Let's begin with a phenylalanine on a helix near the C-terminus of our target, a universal stress protein family member from Paenimyroides. Its ring lay in a strip of hydrophobic side chains edged by acidic and polar ones, and an 83-residue minibinder was modelled against that strip.

The target: MSAVKKVLIPTDFNVKSLNVLLEFLRRNPNDQFEVILAHGYDMSYSFRDLLFYSEYKILKKIQSEEFRESCKLIENTYQSKITKLKFSILTGSTKRYVKNYVEANNIDCIVCCNDYKMKFKSRDSFNLLPYLKATKVEIINIENTQNVVSELEHSEQLADIFLSSVEQ

The starting binder: SELEEVLEEVFDTLEEQGSDPQTVEDFRKEMERKMNDPSASDRHIAVLALFRLKEILREEGFTEKKRRAFRKSVVALFKIVFN

Folding the sequences together gives this model.
Amino acid sequence: MSAVKKVLIPTDFNVKSLNVLLEFLRRNPNDQFEVILAHGYDMSYSFRDLLFYSEYKILKKIQSEEFRESCKLIENTYQSKITKLKFSILTGSTKRYVKNYVEANNIDCIVCCNDYKMKFKSRDSFNLLPYLKATKVEIINIENTQNVVSELEHSEQLADIFLSSVEQ
Amino acid sequence: SELEEVLEEVFDTLEEQGSDPQTVEDFRKEMERKMNDPSASDRHIAVLALFRLKEILREEGFTEKKRRAFRKSVVALFKIVFN
């Protein structure tokens, strides 16, 4: 009897950041996950954002359509392994805030790539990884997600699962 | 371009597998419109192509022969999306 694990993956909302998720799914072929793609967004200098805060509006502001569509494709393709894929904006840039977030949301583990360089479209965005590492939640680091061999393996696995999903 | 080459492979394979000619023509025209739209990236177009292909294969019936016929093109589309 396997439980669905809730995994949090920090992202800059660039498509390349999704390679961590793809490699994690490849390494865990028999497991199911609820996936949270998390992004830090410091609202302390944006009075308008504080006053009219909406996670949806922030997501639309900082996510490209490419990124959103790529996530839909992953969720559709991996529908037997991803029970839920959602985005979350963490609006506090303190260790206490992030620790409280992880605890309140019952995060089972954090999946990241230490060598991935975040590229942010907004200066209000910040890298969650240092704050996530300060929590007591298990951290799974995935290395070498951008080499040619890994990229081909991901594409072949996605294609095979995609074609199998046509039959559903 | 790489996207154009992969899409032509998809259209050719659909024709070879006996897909409805109007369906293939509609798909081709939609992709041509997207490729001429300066706001649409190759990644976005590849995603749309994958969804449209899945829809067509479900509607027309999917077999092991079709799986083998489309695999290479589908791998190439995913490479465009994620690489």

Every structure and every effect on binding you'll hear about was computed, and none was measured.

That phenylalanine was the target's F162. The binder's L50 and K54, on helix 3, and V74 and F78, on helix 4, gathered around it. Further along, binder F82 rested among target V15, L18, L22, S70, I74 and L158. Each swap was made in the binder, and each mutant was built on the running best and compared with it.

The first mutant paired V81I with F82H, and the modelled interface deteriorated sharply. I81 only grazed the target's V15, S70 and L73, where valine had rested against L73. Of phenylalanine's partners, H82 kept just L158. A smaller, polar ring probably suited that oily pocket poorly.

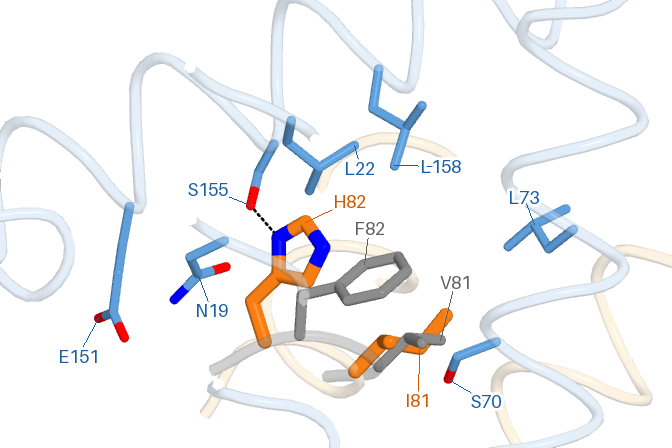
F82H and V81I near target L22, L73 and L158, with old side chains gray, new ones orange and target residues blue. Each close-up shows one of several predicted models, with close polar atoms joined by dashes; some don't hold up in repeat predictions, and the text doesn't count them.

L50A with L57W was predicted to weaken binding. On helix 3, alanine hardly reached the target's L73 and F162, which leucine had covered. Tryptophan added target L163 to its V166 contact, but binder R58 lost its hydrogen bonds to the backbone of target S165 and V166. Either loss could have mattered.

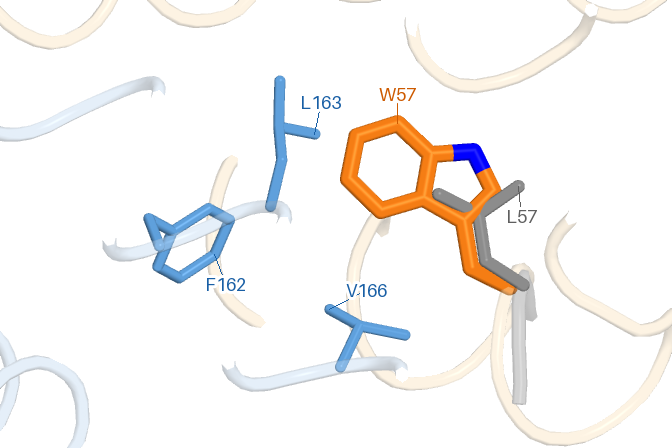
L57W beside target F162, L163 and V166.

With S41L and L50Q, the modelled interface deteriorated severely, and the binder could not be placed reliably. Leucine could not make the hydrogen bond that loop residue S41 had offered target E66, while glutamine brought a polar amide to a hydrophobic spot.

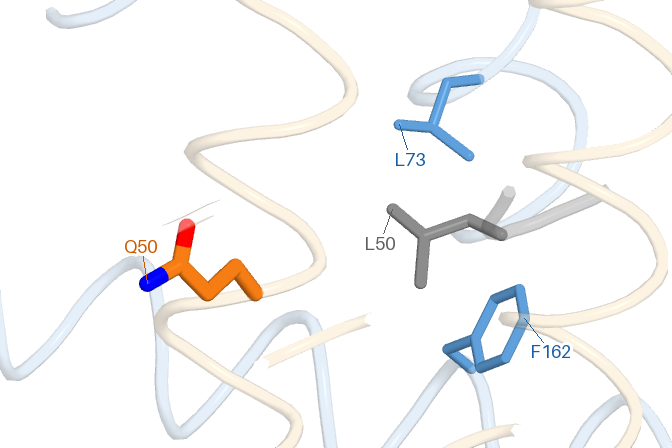
L50Q laid onto the earlier design's pose, near target L73 and F162.

H44R and F82D were predicted to weaken binding greatly, again leaving the pose uncertain. H44, on helix 3, had leaned on target E65. Burying aspartate's charge in the F82 pocket would likely be costly, although the pair was not separated.

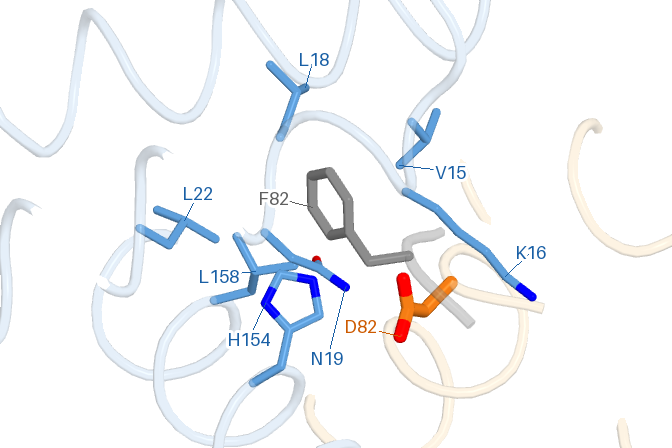
F82D near target V15, L18, L22 and L158.

Next came R43S and V47L, and the modelled interface deteriorated badly. Serine removed a positive charge near target K16 and hydrogen-bonded to E66, and leucine added target S70 to valine's E69 and L73. That sounds attractive, but binder L50 lost target L73 and binder F51 lost N76. Perhaps the larger leucine nudged helix 3 out of register.

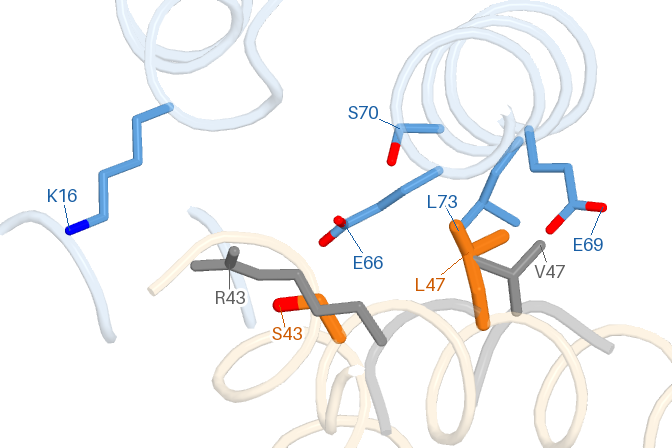
V47L and R43S near target K16, E66, E69 and L73.

S41H with V81I left the modelled interface essentially unchanged. Histidine lay against target E66 in place of serine's hydrogen bond, and I81 made the same glancing contacts as before. So isoleucine looked tolerable, which pointed to F82H as the trouble in the first mutant.

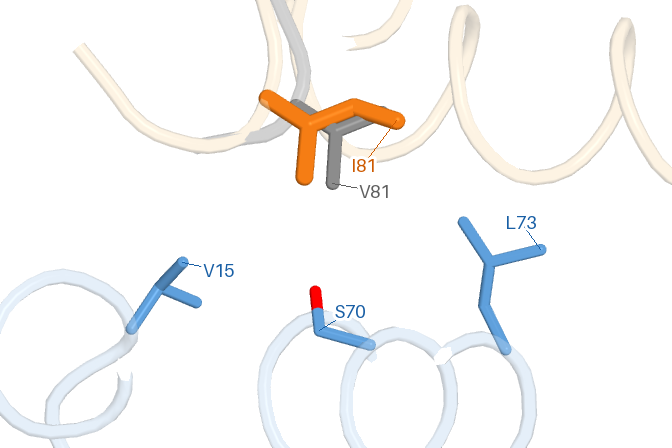
V81I beside target V15, S70 and L73.

When K79R accompanied V81I, the modelled interface improved, and both swaps entered the running best. On helix 4, arginine merely brushed target L152 and S155, where lysine had packed, and I81 still touched lightly. Binder H44 picked up target E69, but it had also done so in the previous mutant, so the contacts did not explain the gain.

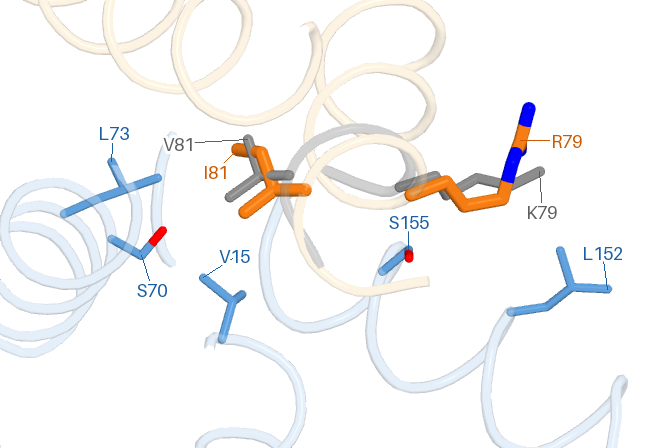
K79R and V81I near target L73, L152 and S155.

L57H plus R79H was predicted to weaken binding. H79 gained a backbone hydrogen bond with target S155, but H57 gave up leucine's contact with V166. Binder R58 also lost its hold on target S165 and V166, suggesting that this end of helix 3 had loosened.

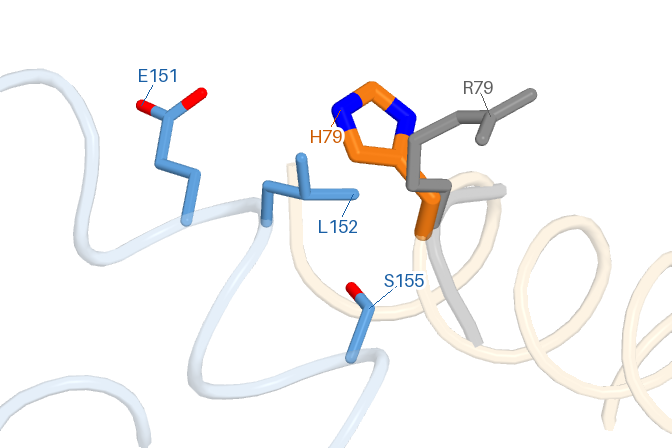
R79H near target E151, L152 and S155.

Combining R79K with F82A made the modelled interface deteriorate steeply. The restored lysine packed against target L152, while alanine left the hydrophobic pocket vacant and scarcely reached E151. Since lysine had served in the starting design, the missing ring was the likelier cause.

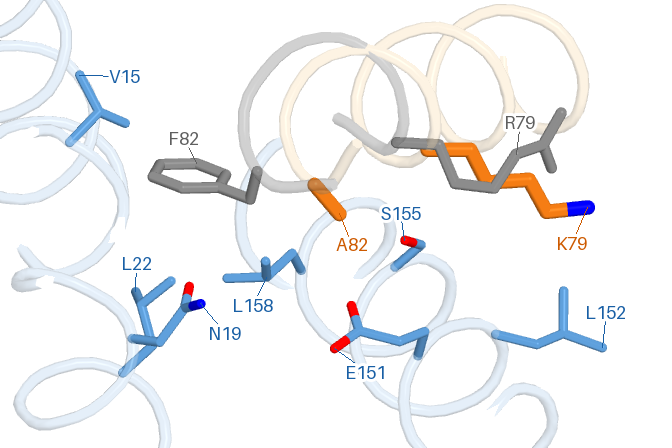
F82A and R79K near target V15, L22, L152 and L158.

For R58Q with V74I, predicted binding stayed about level. Glutamine kept the hydrogen bond to target V166's backbone but dropped those to S165 and Q168. Isoleucine added target L163 to valine's A159 and F162. Gains and losses may have cancelled, and neither swap was kept.

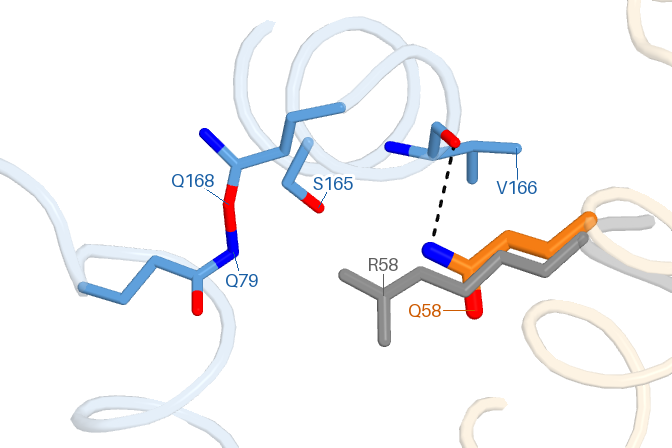
R58Q beside target S165, V166 and Q168.

At those same positions, R58Y and V74K were predicted to weaken binding drastically, and no dependable pose emerged. Tyrosine lacked arginine's flexible reach to backbone carbonyls, and lysine put a charge where valine had met target A159 and F162. Either could have been responsible.

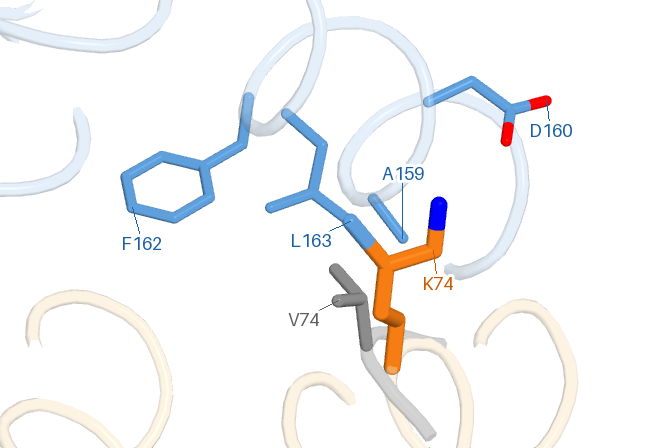
V74K near target A159, D160, F162 and L163.

The modelled interface also deteriorated heavily with L50Y and K54W, leaving the binder's position unresolved. Both original side chains had touched target F162, and K54 had hydrogen-bonded to N76 and S165. Large rings in both places may simply not have fitted.

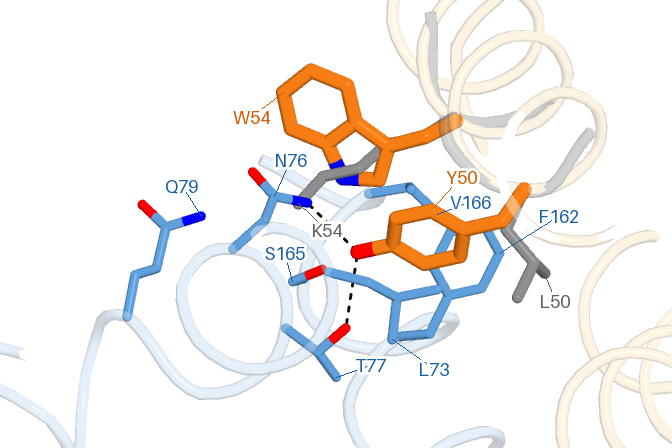
K54W and L50Y around target L73, N76, F162 and S165.

K54R with V75T was predicted to strengthen binding, and this mutant became the running best. Arginine stayed against target F162 and V166, though without lysine's hydrogen bonds. On helix 4, threonine kept target S155 and E156 but released A159. Its hydroxyl may have suited that polar edge, but no new contact accounted for the gain.

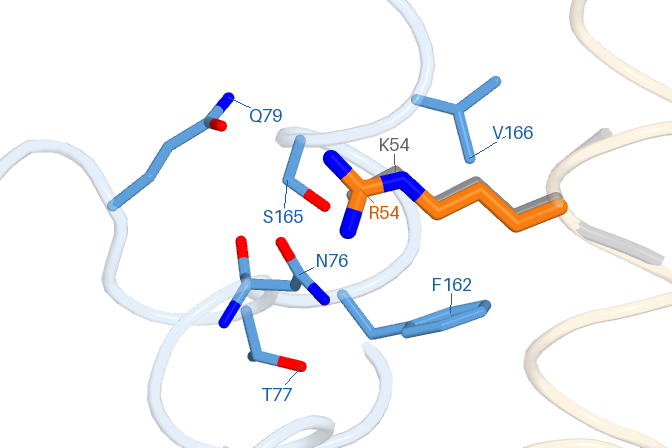
K54R near target N76, F162, S165 and V166.

R67K and F82Y looked conservative, yet the modelled interface deteriorated markedly. On helix 4, lysine preserved arginine's contacts with target L163 and S164. Tyrosine stayed in the pocket, losing target L18 and hydrogen-bonding to the backbone of S70. I'd suspect that bond did not repay the cost of burying a hydroxyl.

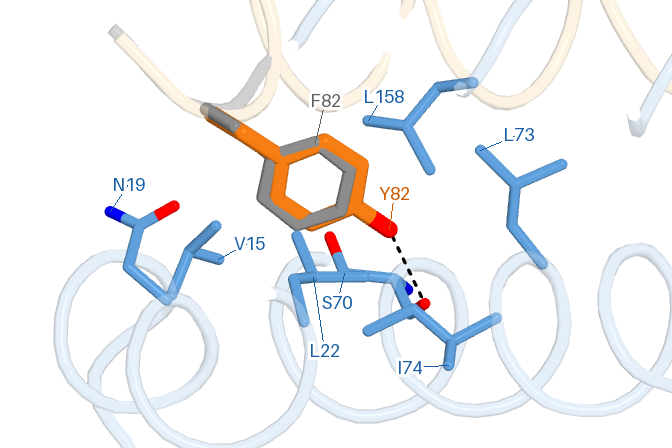
F82Y among target V15, L22, S70 and I74.

V47N together with L57W was predicted to weaken binding. Asparagine traded valine's contact with target L73 for a hydrogen bond to S70. Tryptophan spread over target F162, L163 and V166, and binder R58 again lost its bonds to S165 and V166. Notice that this had happened with each replacement of L57, hinting that leucine let R58 sit well.

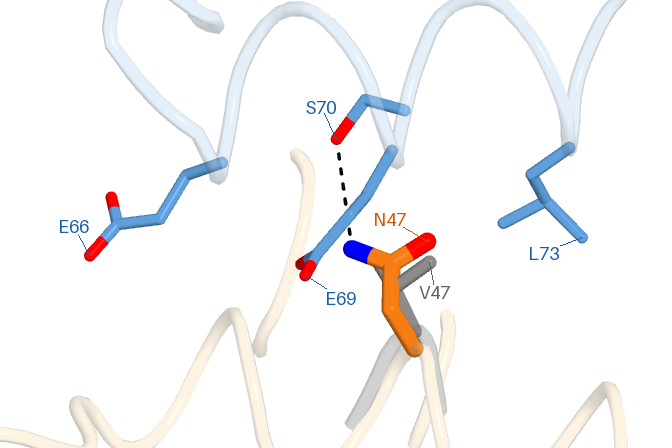
V47N beside target E69, S70 and L73.

With L50W and F78Y, the modelled interface deteriorated a great deal. Tryptophan extended to target L163 and V166, while binder R54 lost F162. Tyrosine shifted from target L73 and A159 toward L22 and S155. The extra bulk may have disturbed the fit around F162.

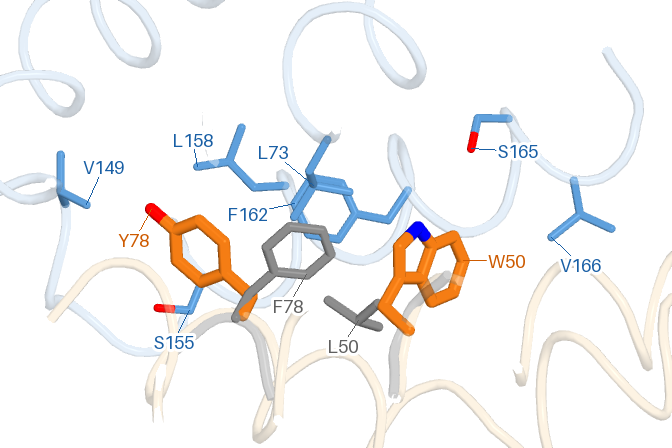
F78Y and L50W around target L73, L158 and F162.

F70Q and T75V were predicted to weaken binding substantially. The restored valine regained target A159, and glutamine lost the faint contact that binder F70 had made with L163. Such small changes hardly explained the drop. Possibly F70 supported the binder's own fold from helix 4.

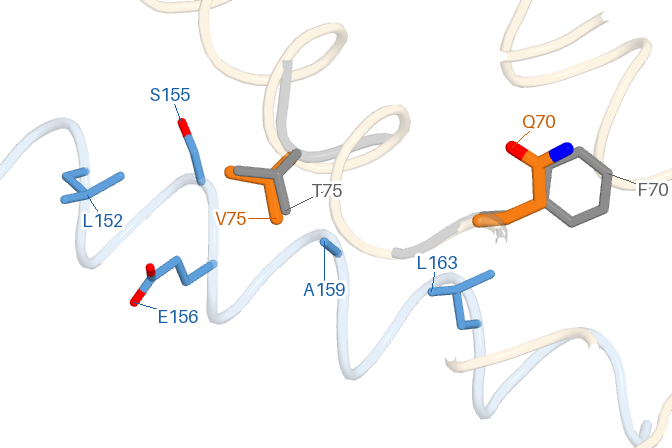
T75V and F70Q near target S155, E156, A159 and L163.

With V6T and F51L, the modelled interface improved, and both swaps were carried forward. Position 6, on helix 1, had no lasting target contact before or after. Leucine kept phenylalanine's partners, target K72 and L73, while binder V47 gained S70 and binder R54 hydrogen-bonded to target Q79. The smaller side chain may have let helix 3 settle, though neither swap was tried alone.

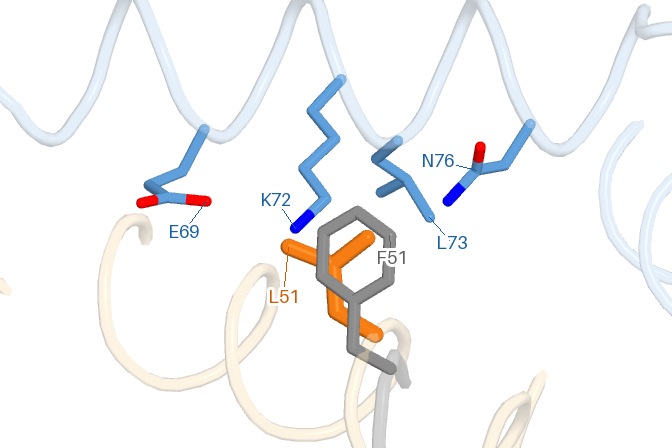
F51L beside target E69, K72, L73 and N76.

That mutant was the best overall. It carried V6T, F51L, K54R, V75T, K79R and V81I, and its confidently modelled interface was predicted to bind far more strongly than the starting one.

Its sequence: SELEETLEEVFDTLEEQGSDPQTVEDFRKEMERKMNDPSASDRHIAVLALLRLREILREEGFTEKKRRAFRKSVTALFRIIFN

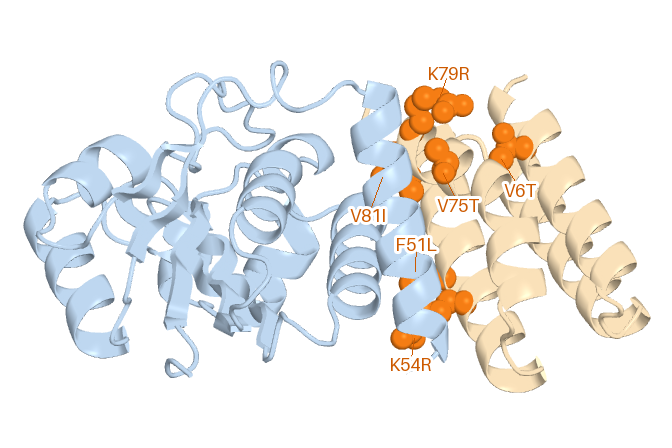
The final complex, with the target pale blue, the binder pale orange and side chains changed from the start as orange spheres.

So what did this target want? The predictions favored a closely fitted hydrophobic core: binder F82 against target V15, L22 and I74, binder L50 and F78 across L73 and F162, and a modest branched side chain at 74 over A159. Compact V47 and L51 completed the cover of target L73.

Around that core, they favored long or polar side chains. Binder R54 and R58 reached the target's S165 and its neighbours, R67 met S164, and R43 and R71 formed salt bridges with E66 and D160. T75 and R79 sat along the edge near target S155.

They argued against shrinking F82 or making it polar, against smaller, polar or aromatic replacements for L50, and against replacing L57. Those swaps all came in pairs, so treat these as patterns. And be wary of adding contacts for their own sake, because several mutants gained new ones and were still predicted to bind more weakly.